The starting design is an antibody Fv set against a KTSC domain-containing protein from Comamonadaceae.

Target sequence: MPKTYAAPQDFSEEEYVAIPMTPVESNQVAAVGYDAARRTLSVTFTRGTGAIYQYPNCDAKLHADFMAAESKGKYFGAHVKALPFKKFKAPVAA

Starting design: VH: EVQLVQSGAEVKKPGASVKVSCKASGYTLTDDNMHWVRQAPGQGLEWIGYIYPYNGRTTYRRKFQGRVTMTADTSTSTVYMELSSLRSEDTAVYYCARETFTIYEDGVFGYWGQGTLVTVSS VL: DVQVTQSPSSLSASVGDRVTITCRSSQSLSDDLLPNGLSWYLHKPGKAPQLLIYEASNRFSGVPDRFSGSGSGTDFTLTISSLQPEDFATYYCQQDLKLPLTFGQGTKVEIK

Predicted complex (target, then binder):
């Protein structure tokens, strides 16, 4: 299947199930979280809409390597960016 | 299918304000940032700022800080840009532009309104 | 602010010609996540700008394959392989690595 590059990725219609996230030091990645029961990695970025990206079928090793990486942006680009994900709006703080 | 339809041309005197509307259809307004870009006669394109209609967050280019206000009305799928204390150098065509989001990139504009000419003259 | 500068400011060409426009950035448009934050637009008087190329080399949906982008870091090129009558317009490059977003001054492509 040809890759579509320019079209926006639609927000998921699925119910958002939050994963606790930890802020990280990075120019590109804002926070990372992991839910071992669902094998799901959660990522937010420093720019854009503040959308939450959840990557299913990620093992704990991938999460540990991501958190240990010297550059979170480089690790994300090399190992996470191409994986399937679902996109969610961040909850609005009242 | 995505369409951004802007309000009509305006003629204003120096010191007045102008409010330009941008009505979105073919997508959910709250999904993406909406940017404003202008072009003065004989000049290039100049970025003004953006609003995220989901939560109202705005970011303005420094030179417009204090003179520009962007708002969104999600019930009518419309974004507004108001520019106050108008000067002759504010004469320009003003465009709304929807960012075409990739994961990190938030300043690629795949869809634009038709433009609104604002003329400031005494 | 990141400045982007186009060359040439204008050029004259005939239908069928290969046209090359360059864009030079005051700093690298790559970081670890976004390798080349440079886009190209086509703009005709009285019309909205049209996105042609993003991330230096990717064609936007519906853009004909005669348009191609290349380059990395600070030096970028838009190429039109065989100029068509509808391609006479002004072309802008734009960086999106850092705010404020900035555009090149434009390159006007005119009928010879």

Binder residues carry HC (heavy chain) or LC (light chain), and residues without a prefix belong to the target. Numbering is sequential along each chain.

From CDR-H3, HC I103 rests against the target's F45, Y53 and F85, HC Y104 lies against Q28 and R47, and HC D106 forms a salt bridge with R47. CDR-H1 and CDR-H2 gather around K89, CDR-L1 meets Q28 and the helix bearing G73, K74 and F76, and LC Y54 reaches the target's N-terminal stretch.

Every structure and every shift in binding here is computed, with no measurement to confirm it. Each variant is built on the reference, the best design so far, and compared with it.

## Variant 1

What does HC N33H/Y52L, in CDR-H1 and CDR-H2, do to binding?

Result: It is predicted to weaken binding greatly, and the start remains the reference. HC Y52 lies against T49, while HC N33 only grazes G48 and T49. The variant cannot be placed reliably on the target, so its contacts are unknown and neither edit can be singled out.

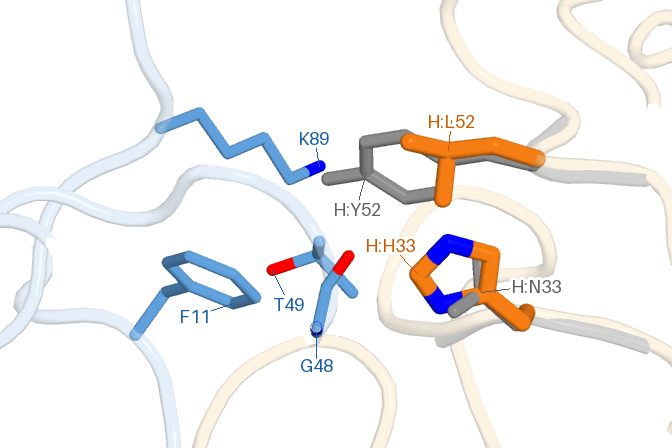
HC N33H/Y52L overlaid on the reference pose near F11, G48, T49 and K89, with old side chains gray, new ones orange and target residues blue. Each close-up shows one of several predicted models, with close polar atoms joined by dashes; only those that persist from model to model count as bonds in the text.

## Variant 2

How about HC Y52F/E99G, which removes a hydroxyl in CDR-H2 and a charge in CDR-H3?

Result: The pair is predicted to be neutral and is not kept. Phenylalanine still meets T49, and HC position 99 has no lasting contact either way. Hydrogen bonds appear elsewhere, to K89, T49 and Y53. The ring seems sufficient for the T49 contact, though opposing effects could be cancelling.

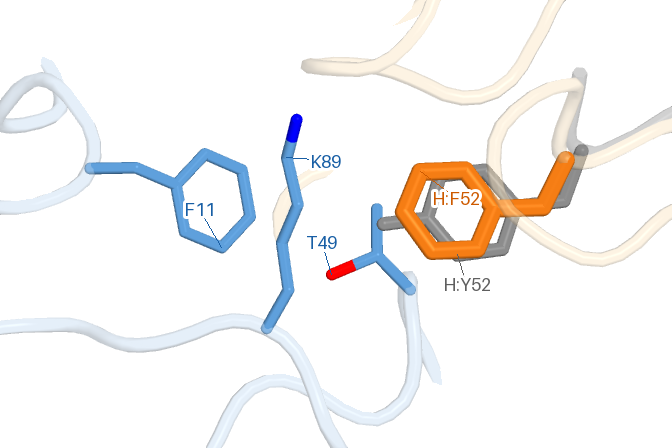
HC Y52F with target residues F11, T49 and K89.

## Variant 3

What happens when HC F101A takes a ring out of CDR-H3?

Result: Predicted affinity is higher, and this becomes the reference. Phenylalanine only brushes P8 and G48, and alanine still brushes P8. The contacts do not explain the gain; perhaps a bulky ring with so little to hold hinders the loop's fit.

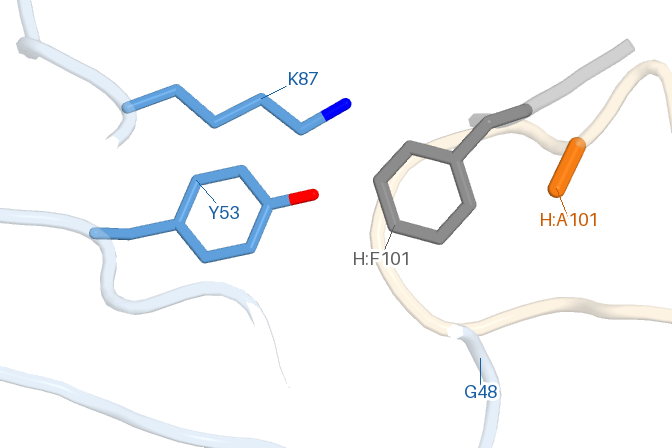
HC F101A with target residues G48, Y53 and K87.

## Variant 4

Where does HC Y54G in CDR-H2, paired with LC K98I in CDR-L3, land?

Result: It comes out far behind in the prediction and is dropped. No trustworthy pose emerges. HC Y54 lies against K89 and V92 and hydrogen-bonds to the A90 backbone, whereas LC K98 hardly reaches R47. Losing the tyrosine is the likelier cause, although the edits are not separated.

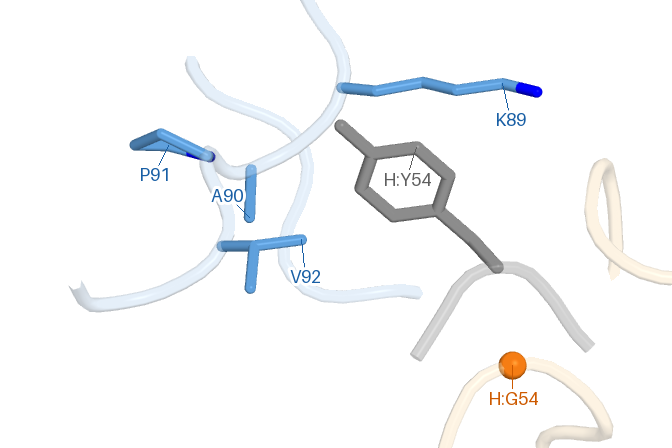
HC Y54G beside the target's K89, A90, P91 and V92.

## Variant 5

Do the conservative edits HC Y104F in CDR-H3 and LC R59K in CDR-L2 make a difference?

Result: The variant is expected to be a weaker binder, so the reference stands. HC F104 keeps the tyrosine's contact with F45 but loses Q28 and R47. LC position 59 gives up a faint touch on Y5, and LC L33 gains G73. The hydroxyl may help position the ring, but this pair cannot establish that.

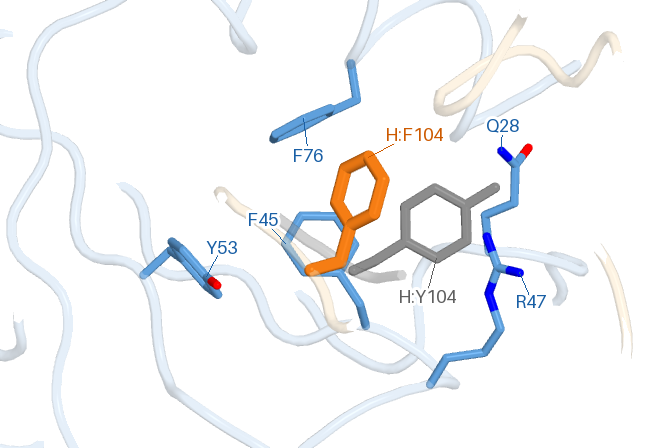
HC Y104F among target residues Q28, F45, R47, Y53 and F76.

## Variant 6

What if HC D31F trades a CDR-H1 carboxylate for an aromatic ring?

Result: The edit is predicted to be strongly deleterious and is discarded. The aspartate sits against F11 and forms a salt bridge with K89. Phenylalanine might seem a good neighbour for F11, but it cannot pair with the lysine's charge. That loss is a plausible cause, though the variant has no dependable pose to inspect.

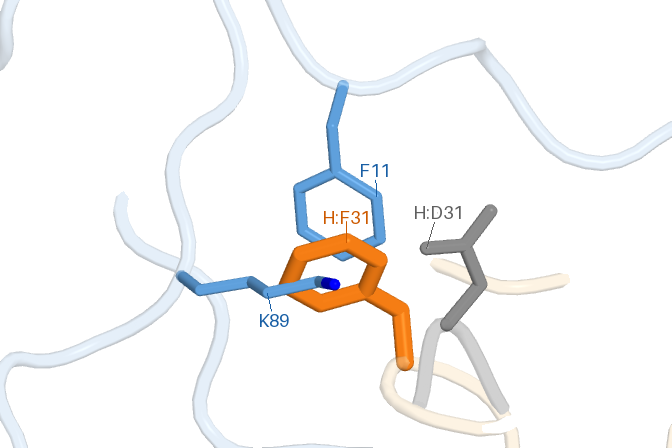
HC D31F overlaid on the reference pose beside F11 and K89.

## Variant 7

How does HC T100N with LC L101W, in the CDR3 loops, fare?

Result: It comes out ahead in the prediction, and both edits are carried forward. HC T100 leans on P8, while the asparagine instead hydrogen-bonds to the A6 backbone. LC position 101 only skims R47, before and after. An amide suits exposed loop backbone, which may explain the gain, but the credit belongs to the pair.

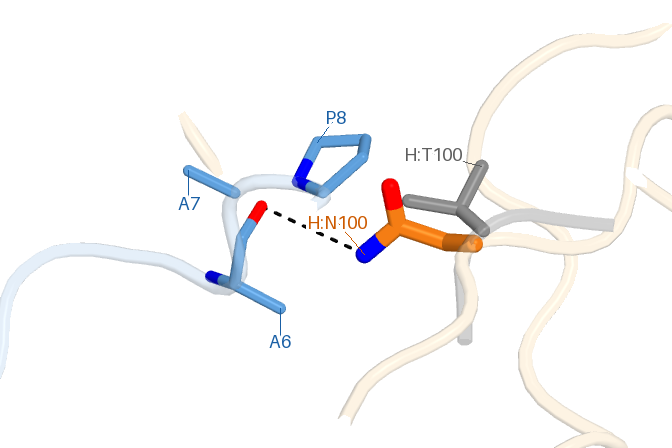
HC T100N with target residues A6, A7 and P8.

## Variant 8

What follows from HC Y52W/R98A, enlarging a CDR-H2 ring and trimming the base of CDR-H3?

Result: Predicted affinity is much lower, and neither edit stays. In the reference, HC Y52 meets T49 and HC R98 just grazes P8; the variant's placement is uncertain. Tryptophan may be too large, or the arginine may support the loop's shape.

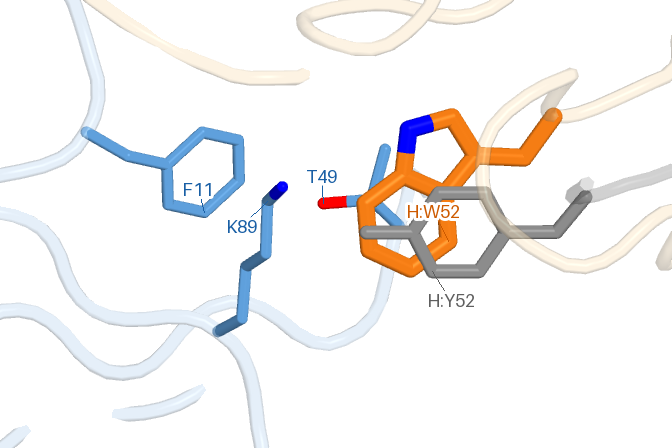
HC Y52W near the target's F11, T49 and K89.

## Variant 9

How does the target take to added negative charge in CDR-H1 and CDR-H3, through HC T30D/Y104D?

Result: The variant is expected to be a far weaker binder and is set aside. HC D30 turns a hydrogen bond with K89 into a salt bridge. HC D104 pairs with K81 and touches F45 and F76, but leaves Q28 and R47. Other binder residues lose contacts with G48 and S71. The new salt bridges apparently cannot repay that rearrangement.

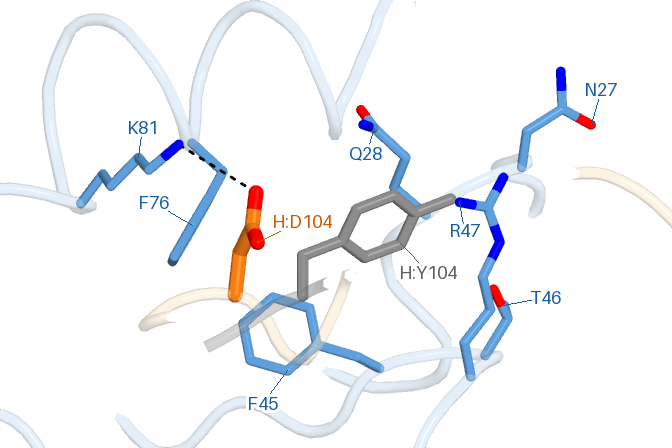
HC Y104D with target residues including Q28, F45, R47, F76 and K81.

## Variant 10

Does LC L33Y, putting an aromatic side chain into CDR-L1, help or hurt?

Result: It is predicted to weaken binding sharply, so leucine stays. LC L33 nestles among Q28, F45 and F76. Tyrosine instead meets G77, with its backbone hydrogen-bonded to K81, while LC D31 loses its packing with Q28, LC D32 its bond to S71 and HC Y104 its contact with R47. The ring probably does not fit the leucine's niche.

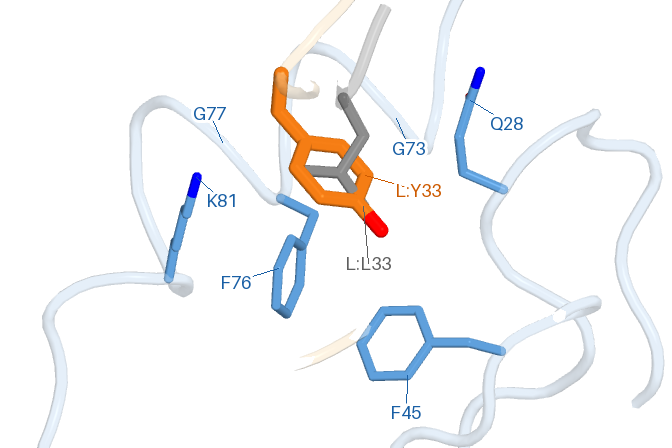
LC L33Y among target residues Q28, F45, G73, F76, G77 and K81.

## Variant 11

What comes of LC Y54F/N58W, in the framework and CDR-L2?

Result: The pair is predicted to strengthen binding and joins the reference. LC F54 stays against Y5 but loses contact with A6 and the hydrogen bonds to the Y5 and A6 backbone. LC W58 covers K3 and T4, where asparagine meets only K3, and LC L33 gains G73. Broader packing may outweigh the lost bonds, though neither edit is tested alone.

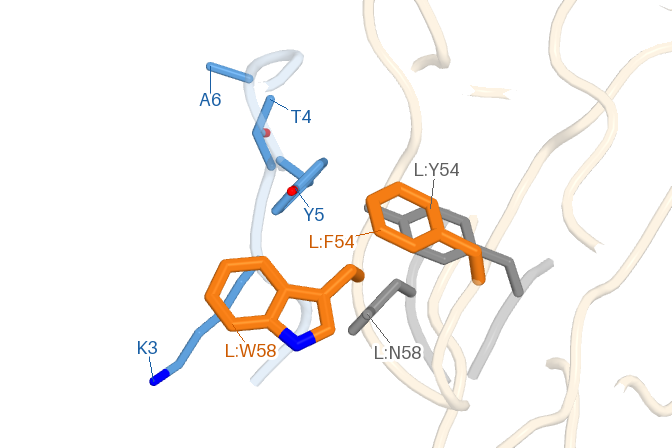
LC Y54F/N58W along the target's K3, T4, Y5 and A6.

## Variant 12

What does LC R59K do by itself?

Result: It is predicted to be neutral, and arginine is retained. In the current reference, LC R59 touches P2 and makes backbone-to-backbone hydrogen bonds with K3 and Y5. Lysine loses P2 but keeps those bonds, suggesting that the main chain does most of the work here.

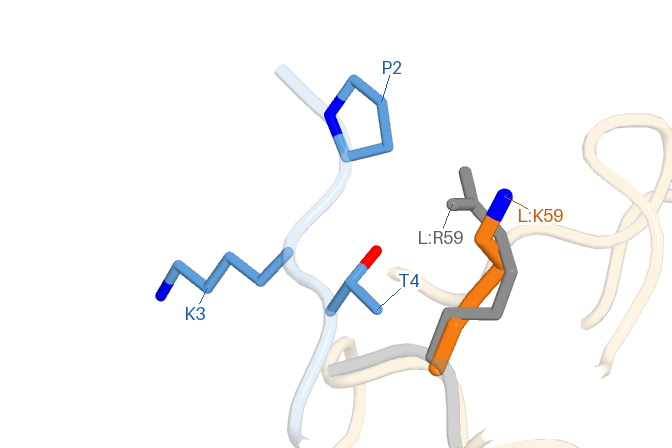
LC R59K beside target residues P2, K3 and T4.

## Variant 13

How do HC N33H and LC L33Y behave when combined?

Result: They come out far behind in the prediction, leaving the reference unchanged. Histidine makes firmer contact with T49. Tyrosine keeps G73 and bonds to Q28 through its backbone, but abandons F45 and F76. The neighbouring contacts with Q28, S71 and R47 vanish as in variant 10, which points to the tyrosine without clearing the histidine.

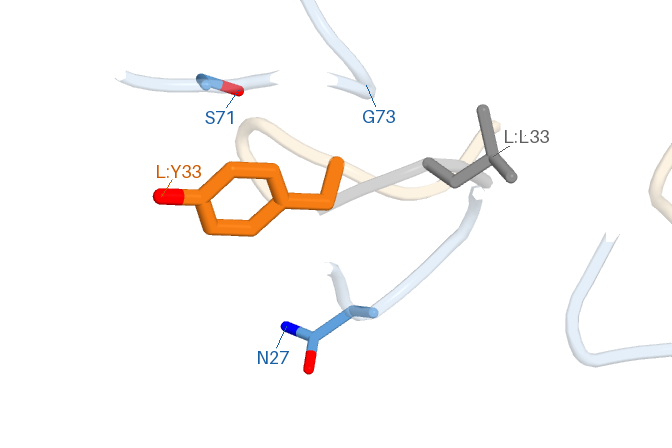
LC L33Y near N27, S71 and G73, with the reference binder overlaid on the variant's pose.

## Variant 14

What is the effect of LC D32G, which removes a CDR-L1 side chain?

Result: Predicted affinity is far lower, and the edit is rejected. Aspartate hydrogen-bonds to S71 and lies against G73 and K74, whereas glycine scarcely reaches Q28 and G73. CDR-H3 also changes partners: despite new contacts from HC Y104 and HC E105, HC I103 loses F45, Y53 and F76. The aspartate seems to help seat both chains.

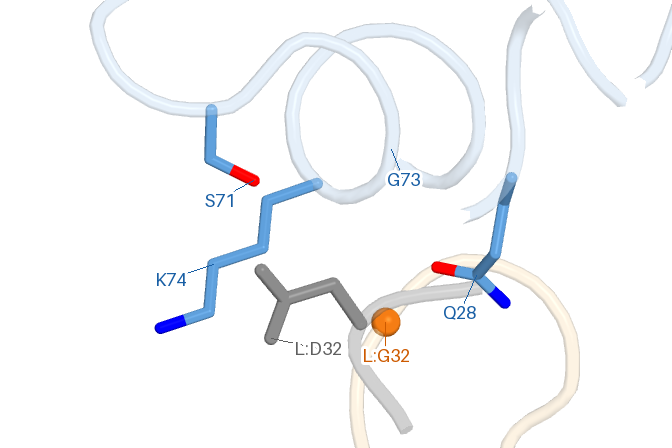
LC D32G with target residues Q28, S71, G73 and K74.

## Variant 15

And what about HC Y104F on its own?

Result: It is predicted to be strongly deleterious, so tyrosine remains. The ring leaves Q28, F45 and R47 for K81, and LC R59 loses its backbone bond with K3. The loss now traces to the hydroxyl alone. No hydrogen bond from that group to the target is evident, so it may act by favoring the ring's position beside polar Q28 and R47.

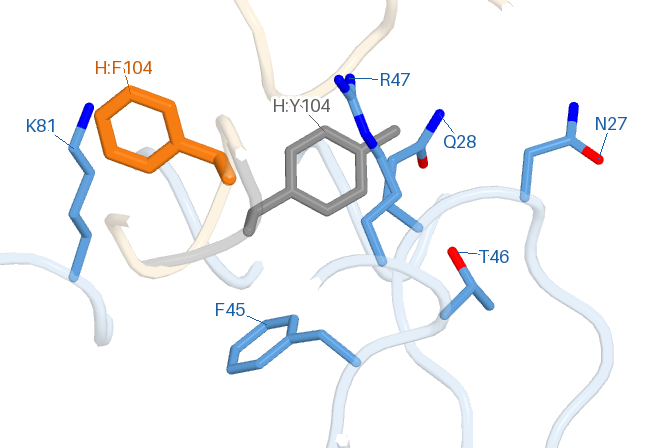
HC Y104F with target residues including Q28, F45, R47 and K81.

## Variant 16

Which way does HC T102M, a longer and less polar side chain in CDR-H3, move the design?

Result: It is predicted to be beneficial and becomes the reference. Threonine rests against Y5, while methionine only brushes Y5 and Y53. These lighter contacts do not explain the gain. Neighbouring HC A101 now settles against P8, so a small adjustment of the loop may contribute.

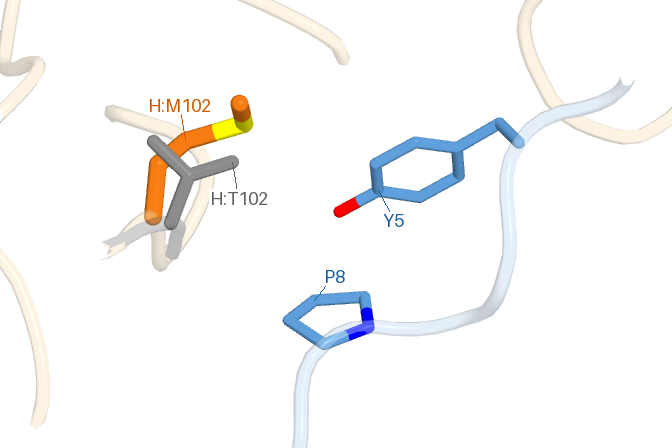
HC T102M near the target's Y5 and P8.

## Variant 17

What does LC L33N/D96W, in CDR-L1 and CDR-L3, bring?

Result: The variant is expected to be a much weaker binder and is not adopted. LC N33 hydrogen-bonds to S71 and, through its backbone, to Q28, but loses F45 and F76. LC W96 keeps the backbone bond to R47 without the salt bridge. HC I103 also loses F85, and LC F60 loses Y5. The lost nonpolar packing, the lost charge pair or both could be responsible.

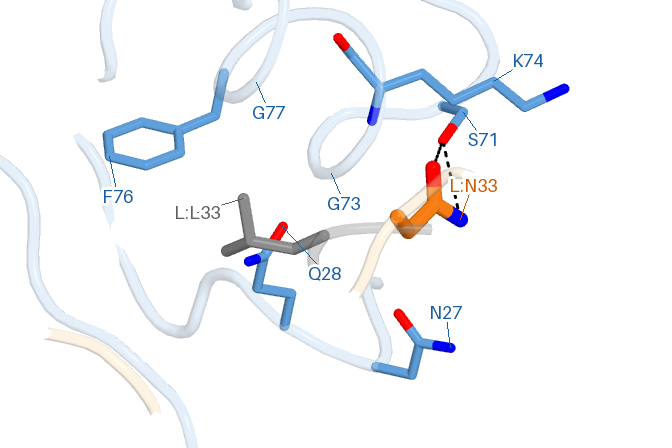
LC L33N with target residues including Q28, S71, G73 and F76.

## What the target wants

The best design is variant 16, which carries HC T100N/F101A/T102M and LC Y54F/N58W/L101W. Its interface is modelled with confidence, and its predicted affinity is far higher than that of the start.

Final design: VH: EVQLVQSGAEVKKPGASVKVSCKASGYTLTDDNMHWVRQAPGQGLEWIGYIYPYNGRTTYRRKFQGRVTMTADTSTSTVYMELSSLRSEDTAVYYCARENAMIYEDGVFGYWGQGTLVTVSS VL: DVQVTQSPSSLSASVGDRVTITCRSSQSLSDDLLPNGLSWYLHKPGKAPQLLIFEASWRFSGVPDRFSGSGSGTDFTLTISSLQPEDFATYYCQQDLKLPWTFGQGTKVEIK

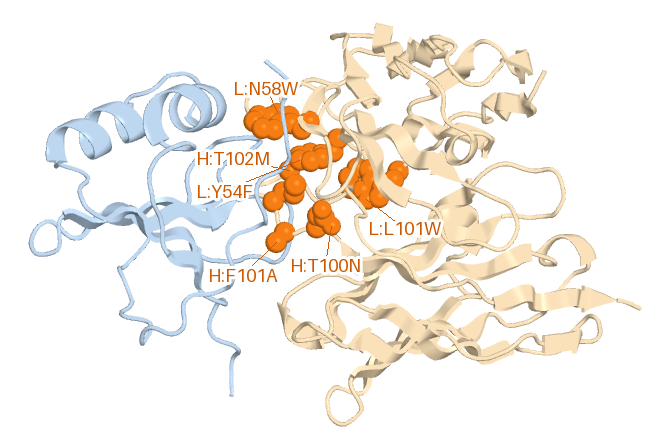
The final complex, with the target pale blue, the binder pale orange and side chains that differ from the start as orange spheres.

The predictions favor a close nonpolar fit to the target's aromatic patch of F45, Y53, F76 and F85, supplied by the branched side chains of HC I103 and LC L33. Beside them, they favor tyrosine at HC 104, hydroxyl included, and aspartate at LC 32 to meet S71 and the adjoining helix.

Around this core, they favor acidic partners for the target's basic residues: HC D106 and LC D96 for R47, and HC D31 for K89. The best design also keeps HC Y54 against K89 and V92, and a six-membered aromatic ring at HC 52 against T49.

The predicted gains cluster near the target's N-terminal stretch. Alanine at HC 101 and methionine at HC 102 each help alone, while HC N100 with LC W101, and LC F54 with LC W58, help as pairs.

The predictions argue against tyrosine at LC 33, against replacing HC Y104, and against removing the carboxylate of HC D31 or LC D32. Paired edits also cast doubt on asparagine at LC 33, glycine at HC 54, and leucine or tryptophan at HC 52. New hydrogen bonds and salt bridges do not rescue the variants that disturb the packing around Q28, F45 and R47.